Side-chain swaps in a minibinder against a bacterial four-helix bundle protein

The target is a four-helix bundle protein from bacteria, possibly one domain of a longer chain. Its site is a mostly helical surface, with exposed aromatic and aliphatic side chains set among polar and charged ones.

Target sequence: MKLTRFEEIEAWQQARKLVGLIYETIRSNGSFQKDFRLINQLQAAAVSAMSNIAEGFTRRSSKEFTQFLFISKSSAAEVQSQLYVALDQNYITPQQFEQVYNQAETVSKLTSGFIKYLNGRKTQQPNNPTNSTNSTNPTTPTAPNPLTPRHLYIS

Starting minibinder, 88 residues: GYTPERIKAGYERGVKQILDAQREALALFAEDAEDEEFAEKARALHERHREFKEGLSVDVSPEEKREFRRLLREFQEVVAEYRAAKAQ

A model of the two together, with the target as the first chain:
């Protein structure tokens, strides 16, 4: 319930899944693997989507957290856009394209929802850490994650 | 899946995702006067991405695919500069 580590954030968990799908998809095609520039760009964008959520979580203010969540969302959009290069070069099938594209979209939606949640809390204490009732500026948000999805428990 | 219609729809969907990110960027950059340089770059890219989407051919050409990549890279650079500024 209480978030004490960035690994508990659903957007981060789904971004980690996106990273896994990117690496798996690259491994599925030898020609794809040889396009070093494209795979480095895709991998970096996917990792950036994940890492910026963690970076934002360690920041002391909701404003900074929101800034890094925006950067994460932008990185997820970059993955989606780069997938068209992979599709056009026939490195991935249309099915693989949709799988990775939809996973990145999930990250984007969860990140946007988290930004919206954080903005709703700002009306109480502008420029302070995220916890509205805790004046000592604890290191983590105490509110429940409003985006806990049912599919998180599907293996 | 490789029909011209499906390829075009994919490009339109990709551009829409970038346009949405740019609108969010503009709202965020407007919160601080010191971010105006990022806002100006994002506005220019937003207009170019809108024009690109509106002008997409039915059968997306190799030049249109290259322009999509160019516009994406330029926006990615703005975001990277913004991140670097906030990390300091």
């Amino acid at each position: 319930m209480k978030l004490t580590r960035f690994e508990e954030i659903e957007a981060w968990q789904q971004a980690r899944k996106l990273v896994g799908l990117i690496y798996e998809t690259i491994r599925s095609n030898g020609s794809f693997q040889k396009d070093f520039r494209l795979i480095n760009q895709l991998q970096a964008a996917a990792v950036s989507a994940m890492s910026n959520i963690a970076e934002g979580f360690t920041r002391r203010s909701s404003k900074e957290f929101t800034q890094f969540l925006f950067i994460s969302k932008s990185s997820a959009a970059e993955v989606q856009s780069q997938l068209y290069v992979a599709l056009d070069q026939n490195y991935i099938t249309p099915q693989q394209f949709e799988q990775v594209y939809n996973q990145a979209e999930t990250v984007s939606k969860l990140t946007s929802g988290f930004i919206k949640y954080l903005n709703g809390r700002k009306t109480q204490q502008p420029n302070n850490p995220t916890n509205s009732t805790n004046s000592t500026n604890p290191t983590t948000p105490t509110a429940p994650n409003p985006l806990t999805p049912r599919h998180l428990y599907i293996s | 899946g490789y029909t011209p219609e499906r390829i075009k729809a994919g490009y339109e969907r990709g551009v829409k995702q970038i346009l949405d990110a740019q609108r969010e960027a503009l709202a965020l950059f407007a919160e601080d006067a010191e971010d105006e340089e990022f806002a100006e770059k994002a506005r220019a890219l937003h207009e170019r991405h809108r024009e690109f989407k509106e002008g997409l051919s039915v059968d997306v050409s190799p030049e249109e695919k290259r322009e999509f990549r160019r516009l994406l890279r330029e926006f990615q650079e703005v975001v990277a500069e913004y991140r670097a500024a906030k990390a300091q």

The binder lays helices 1 and 3 along the target, reaching from around target Phe70 and Ile71, past Glu78, to Tyr84. Each design is built on the best so far, the parent, and compared with it. All structures and binding effects here are computed predictions, not experimental findings.

1. Arg69Glu in the binder, compared with the starting parent, produces far tighter predicted binding. This helix 3 arginine rests against target Val85, whereas the glutamate forms a salt bridge with target Arg37. Binder Arg73 also starts near Arg37, so easing a cluster of positive charge probably helps. The pose shifts as well, bringing binder Ile7 onto target Tyr84 and Leu87 and parting binder Glu24 from target Lys73. The swap is kept.

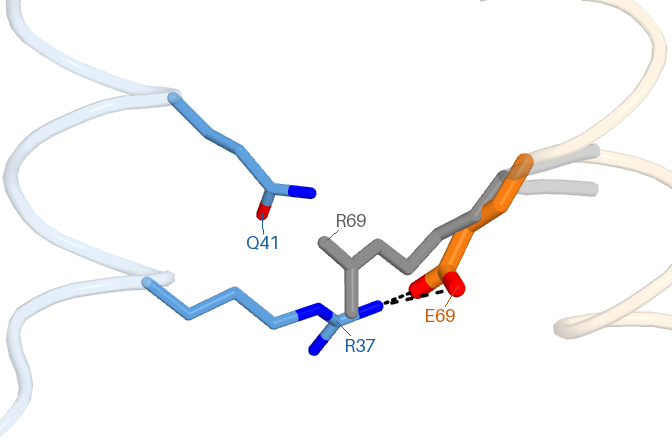
Arg69Glu near target Arg37 and Gln41, with the old binder laid onto the new pose; the old side chain is gray, the new one orange and target residues blue. Throughout, dashed lines are the polar contacts of just the one model drawn; only those that persist from model to model count as bonds in the text.

2. In the Ile18Arg variant, the modelled bond with the target is far weaker than in the parent. Both side chains reach from helix 1 to target Ala77 and Glu78, and arginine even adds a salt bridge to Glu78. Binder Phe75, however, leaves target Ile71. Accommodating a long, charged chain here seems to cost more than the ion pair returns, and Ile18 stays.

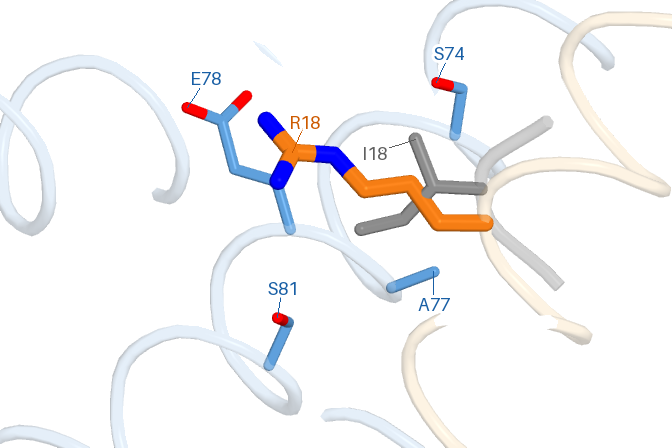
Ile18Arg with target Ser74, Ala77, Glu78 and Ser81.

3. With Arg6Glu, the binder is expected to hold the target more avidly. Neither residue at this helix 1 position makes a lasting contact with the target, so contacts do not explain the gain. Longer-range electrostatics or a steadier helix might, since glutamate generally suits a helix's first turn. Glu6 is carried forward.

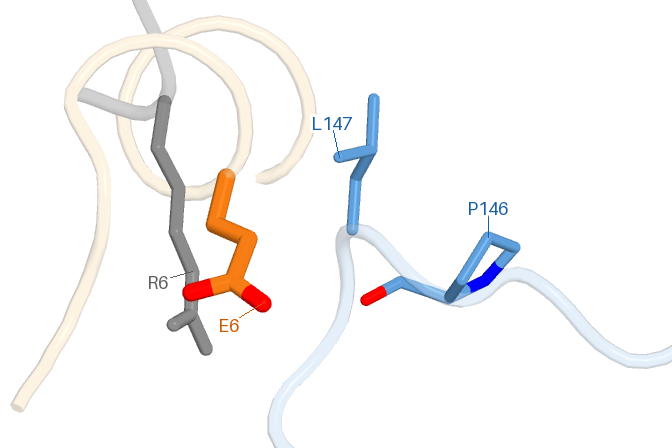
Arg6Glu with target Pro146 and Leu147.

4. Ala21Asn and Leu72Lys are evaluated together, and the pair helps predicted binding. On helix 1, Asn21 keeps alanine's contacts with target Lys73 and Ser74 and adds a hydrogen bond to Lys73. On helix 3, Leu72 only grazes target Glu78, while lysine lies against it and forms a salt bridge. Binder Tyr82 gains a hydrogen bond to target Glu64, though binder Glu69 loses its bridge to target Arg37. Both swaps are kept, and neither can be credited alone.

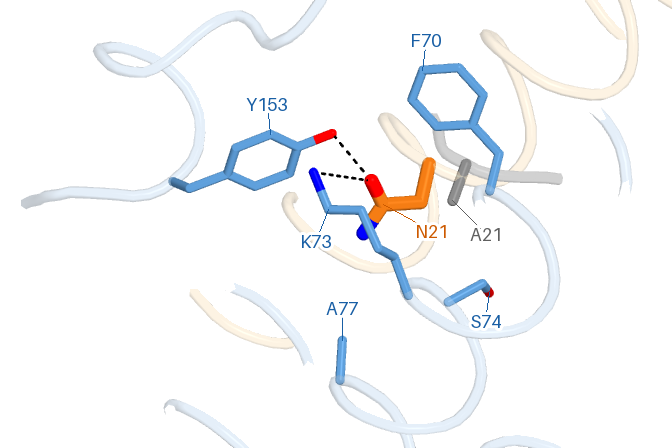
Ala21Asn with target Phe70, Lys73, Ser74 and Ala77.

5. Leu28Lys, set against the parent, produces far looser binding in the model. From helix 1, the leucine nestles against target Thr66, Gln67 and Phe70, with a backbone hydrogen bond to Gln67. The lysine variant cannot be placed reliably on the target. A charged tip is presumably a poor substitute for hydrocarbon beside that phenyl ring, and Leu28 remains.

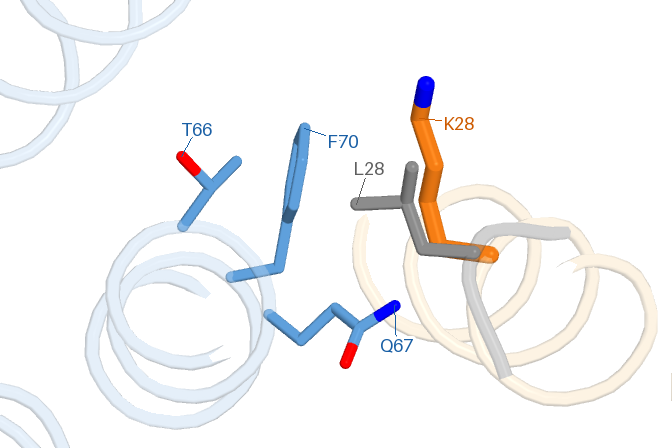
Leu28Lys with target Thr66, Gln67 and Phe70.

6. In the Ile18His variant, the association is predicted to be weaker than in the parent. Histidine still touches target Glu78 but trades Ala77 for Ser74, hydrogen bonding to that serine's backbone. Meanwhile binder Gln22 loses its own hydrogen bond to Ser74. As with arginine, a new polar contact apparently cannot replace compact nonpolar packing, so the parent stands.

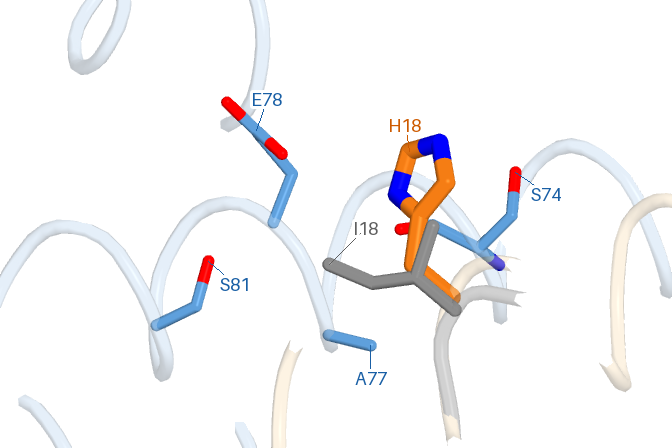
Ile18His with target Ser74, Ala77, Glu78 and Ser81.

7. With Gly14Lys, the binder is predicted to grip the target more firmly. Glycine makes no steady contact from this spot on helix 1. Lysine runs along target Gln80, Ser81 and Tyr101, hydrogen bonds to Gln80 and Tyr101, and forms a salt bridge with Glu105. Both its hydrocarbon stem and its charged tip thus seem to find partners. Binder Arg13 also gains a hydrogen bond to target Tyr84, and this design becomes the parent.

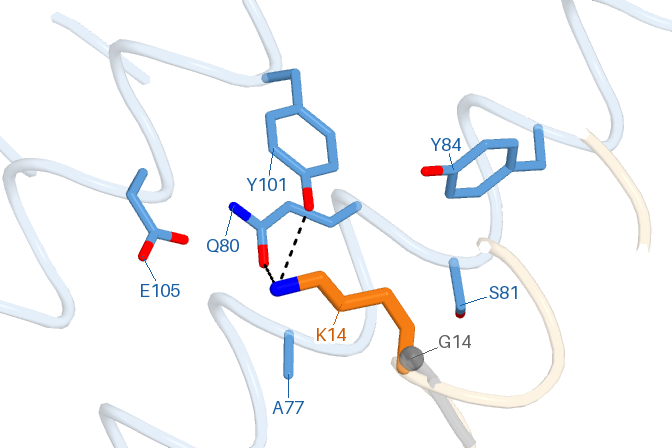
Gly14Lys with target Gln80, Ser81, Tyr84, Tyr101 and Glu105.

8. Next comes Ala25Tyr, which badly hurts computed binding. The helix 1 alanine sits lightly over target Gln67, Phe70 and Ile71. Tyrosine does engage Phe70, but the pose shifts, and binder Ile7, Tyr11 and Lys14 lose contacts with target Tyr84, Ser81 and Glu105, respectively. The ring probably acts as a wedge where there is little room. Ala25 is retained.

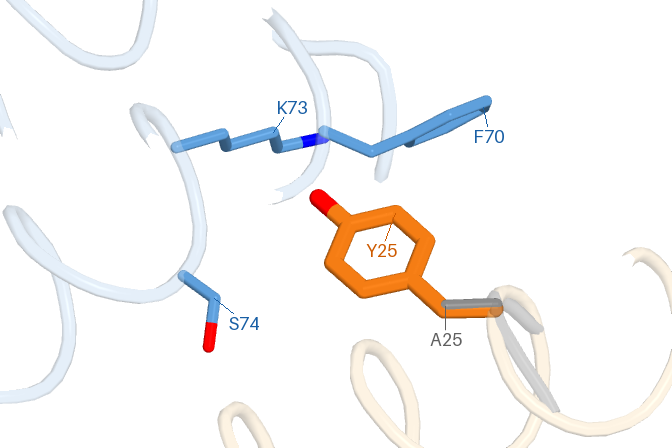
Ala25Tyr with target Phe70, Lys73 and Ser74, the old binder laid onto the new pose.

9. Gly1Ile with Gln22Ser produces much looser predicted binding than the parent shows. The terminal glycine brushes target Pro94, and isoleucine finds no stable partner. On helix 1, serine seems too short to keep glutamine's hydrogen bond to target Ser74. The pose moves, and binder Tyr2 loses its packing against target Glu98, although binder Lys86 gains a salt bridge to target Glu64. Either swap could be responsible, and both are dropped.

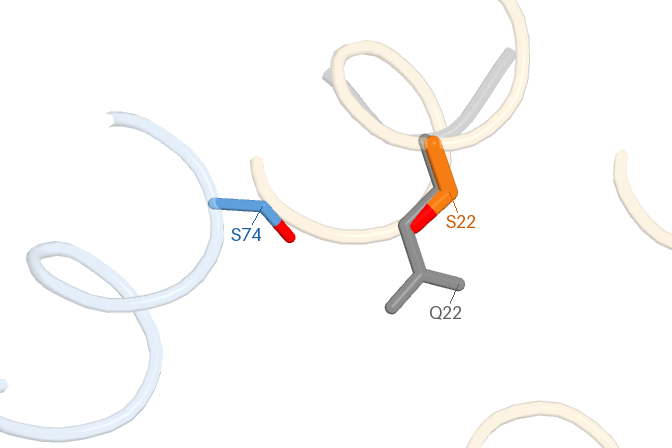
Gln22Ser with target Ser74.

10. In the variant carrying Tyr2Glu and Asn21Ala, the computed bond with the target is far weaker than the parent's. Tyr2, in the binder's opening loop, lies against target Leu87, Pro94, Phe97 and Glu98 and hydrogen bonds to Glu98. Glutamate merely skims Phe97 and brings negative charge toward an acidic neighbour. Binder Arg13 also loses its bond to target Tyr84. Since Ala21 still touches target Lys73 and Ser74, the lost ring is the likelier cause, though it is not tested alone. Neither swap is kept.

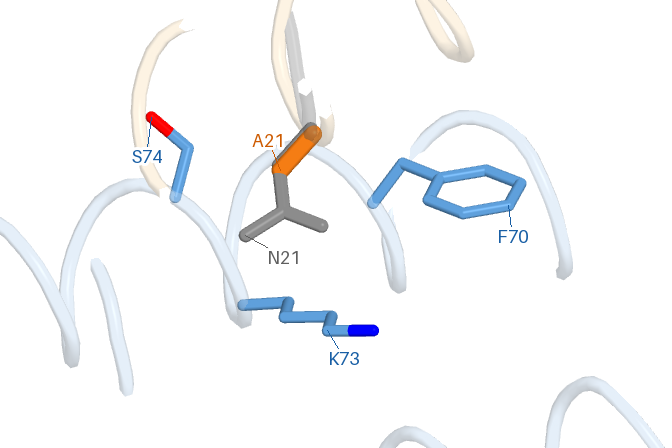
Asn21Ala with target Phe70, Lys73 and Ser74.

11. With Lys14Ile, the binder is expected to bind less avidly. Isoleucine still contacts target Gln80, Ser81 and Tyr101, but it cannot make lysine's hydrogen bonds or the bridge to target Glu105. Nearby, binder Ile7, Tyr11 and Arg13 also lose contacts. This suggests that lysine's charged tip matters beyond filling space, and Lys14 stays.

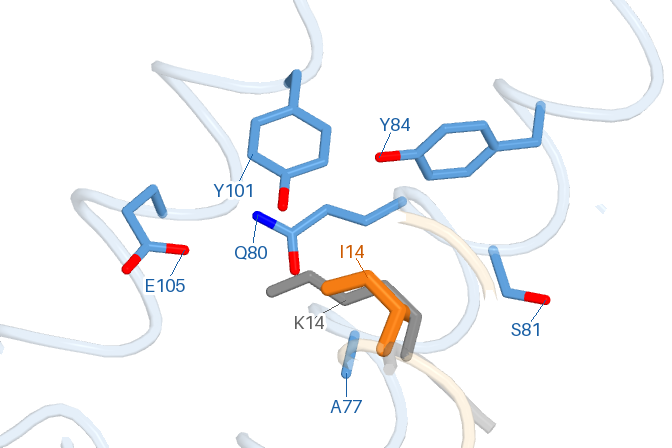
Lys14Ile with target Gln80, Ser81, Tyr101 and Glu105.

12. Lys72Tyr, when modelled, neither helps nor hurts binding appreciably. Tyrosine leans on target Glu78 as lysine does, without the salt bridge, while binder Glu69 regains its bridge to target Arg37. One ion pair may offset the other, or neither may be worth much. The parent keeps Lys72.

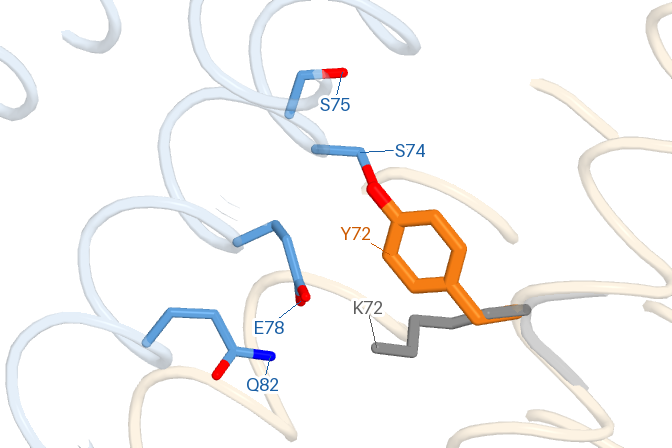
Lys72Tyr with target Ser74, Ser75, Glu78 and Gln82.

13. Ile18Val, compared with the parent, produces roughly equivalent predicted binding. Valine preserves the contacts with target Ala77 and Glu78, while binder Tyr11 and Asp32 pick up target Val85 and Lys63, respectively. Taken with arginine and histidine, this points to a preference for a compact, branched hydrocarbon, with one carbon more or less mattering little. Ile18 remains.

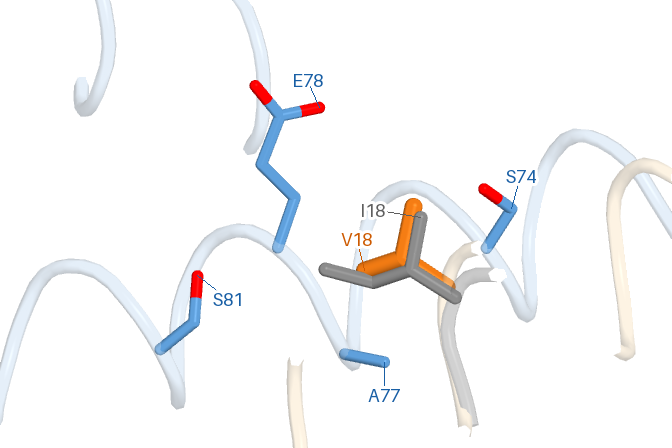
Ile18Val with target Ser74, Ala77, Glu78 and Ser81.

14. In the Gln17His variant, the modelled bond is about as strong as in the parent. The helix 1 glutamine only brushes target Ala77 and Gln80, and histidine just reaches Ala77. There appears to be little for this swap to gain or lose, and it is not adopted.

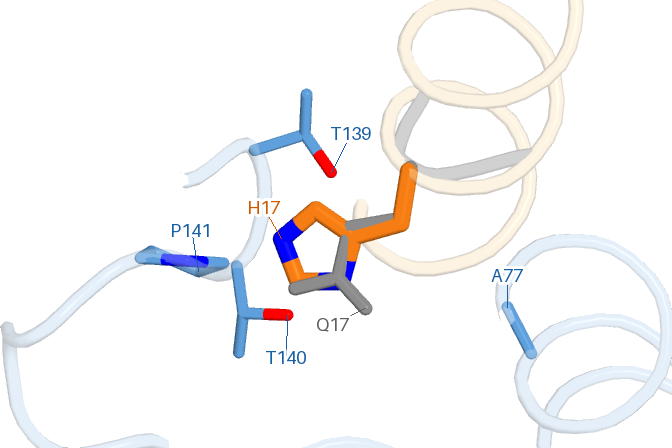
Gln17His with target Ala77, Thr139, Thr140 and Pro141, the old binder laid onto the new pose.

15. With Lys14Gln and Asp32Leu, the binder is predicted to bind far less avidly. No dependable pose emerges, so the new contacts are unknown. In the parent, Lys14 ties into target Gln80, Tyr101 and Glu105, while Asp32, further along helix 1, grazes target Lys63, Glu64 and Gln67. A penalty for losing lysine's charge would fit the Lys14Ile result, but the leucine may contribute too. Both swaps are discarded.

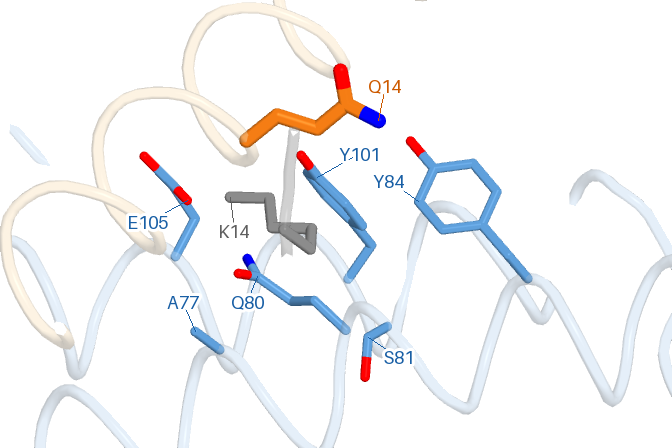
Lys14Gln with target Gln80, Ser81, Tyr101 and Glu105, the variant laid onto the parent's pose.

16. The binder is evaluated with Phe29Gly, which greatly hurts predicted binding. The phenylalanine presses against target Gln67 and Ile71, and the glycine variant has no convincing placement on the target. Glycine removes the side chain and tends to loosen a helix, so both lost packing and a less stable helix 1 are plausible causes. Phe29 stays.

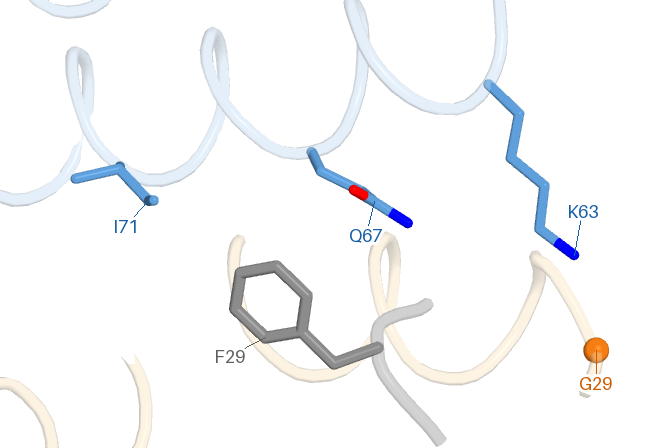
Phe29Gly with target Lys63, Gln67 and Ile71, the variant laid onto the parent's pose.

17. Phe29Met produces much the same computed binding as the parent. Methionine keeps the contact with target Gln67 but not Ile71, while binder Tyr11 and Glu31 gain packing against target Val85 and Lys63, respectively. Beside the glycine result, this suggests that a sizeable nonpolar side chain suffices, aromatic or not. The parent is unchanged.

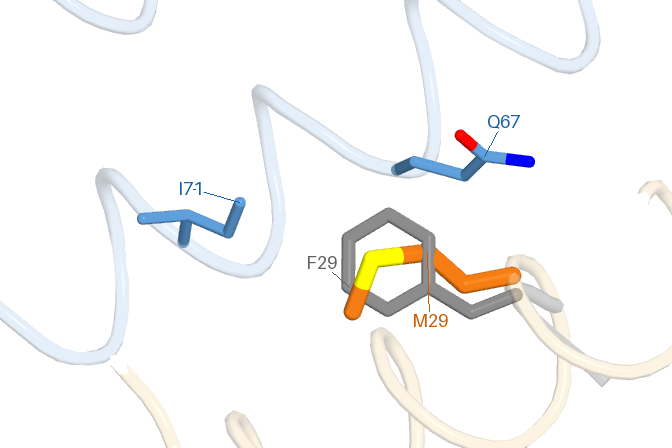
Phe29Met with target Gln67 and Ile71.

The best overall is design 7, which carries Arg6Glu, Gly14Lys, Ala21Asn, Arg69Glu and Leu72Lys. Its interface is modelled with confidence, and it is predicted to bind far better than the start.

Final sequence: GYTPEEIKAGYERKVKQILDNQREALALFAEDAEDEEFAEKARALHERHREFKEGLSVDVSPEEKREFERLKREFQEVVAEYRAAKAQ

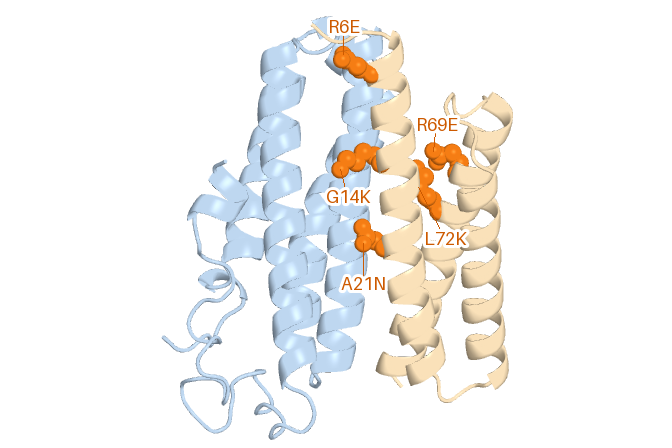
The whole final complex, with the target pale blue, the binder pale orange and side chains that differ from the start as orange spheres.

The predictions favor a binder with nonpolar packing at both ends of the site. At one end, binder Leu28 and Phe29 cover the surface around target Gln67, Phe70 and Ile71, with methionine acceptable at 29 and alanine preferred to tyrosine at 25. Helix 3 backs them with Phe75 and Val79 against target Ile71 and with hydrogen bonds from binder Tyr82 and Arg83, though none of these is tested. At the other end, binder Tyr2, Ile7 and Tyr11 cover the region of target Tyr84, Leu87 and Phe97.

Between the ends, the predictions favor isoleucine or valine at binder position 18 and a lysine at 14, long enough to reach target Tyr101 and Glu105. Glutamate is preferred to arginine at binder positions 6 and 69, even without a steady contact in the final complex. Binder Gln22 and Tyr2 look worth preserving, although each is changed only as part of a pair, while position 17 accepts histidine and 72 accepts tyrosine. The changes to avoid in the binder are a bulky ring at 25, a positive charge at 28, glycine at 29, a purely nonpolar side chain at 14, and a large polar one at 18, even when it offers a new salt bridge or hydrogen bond.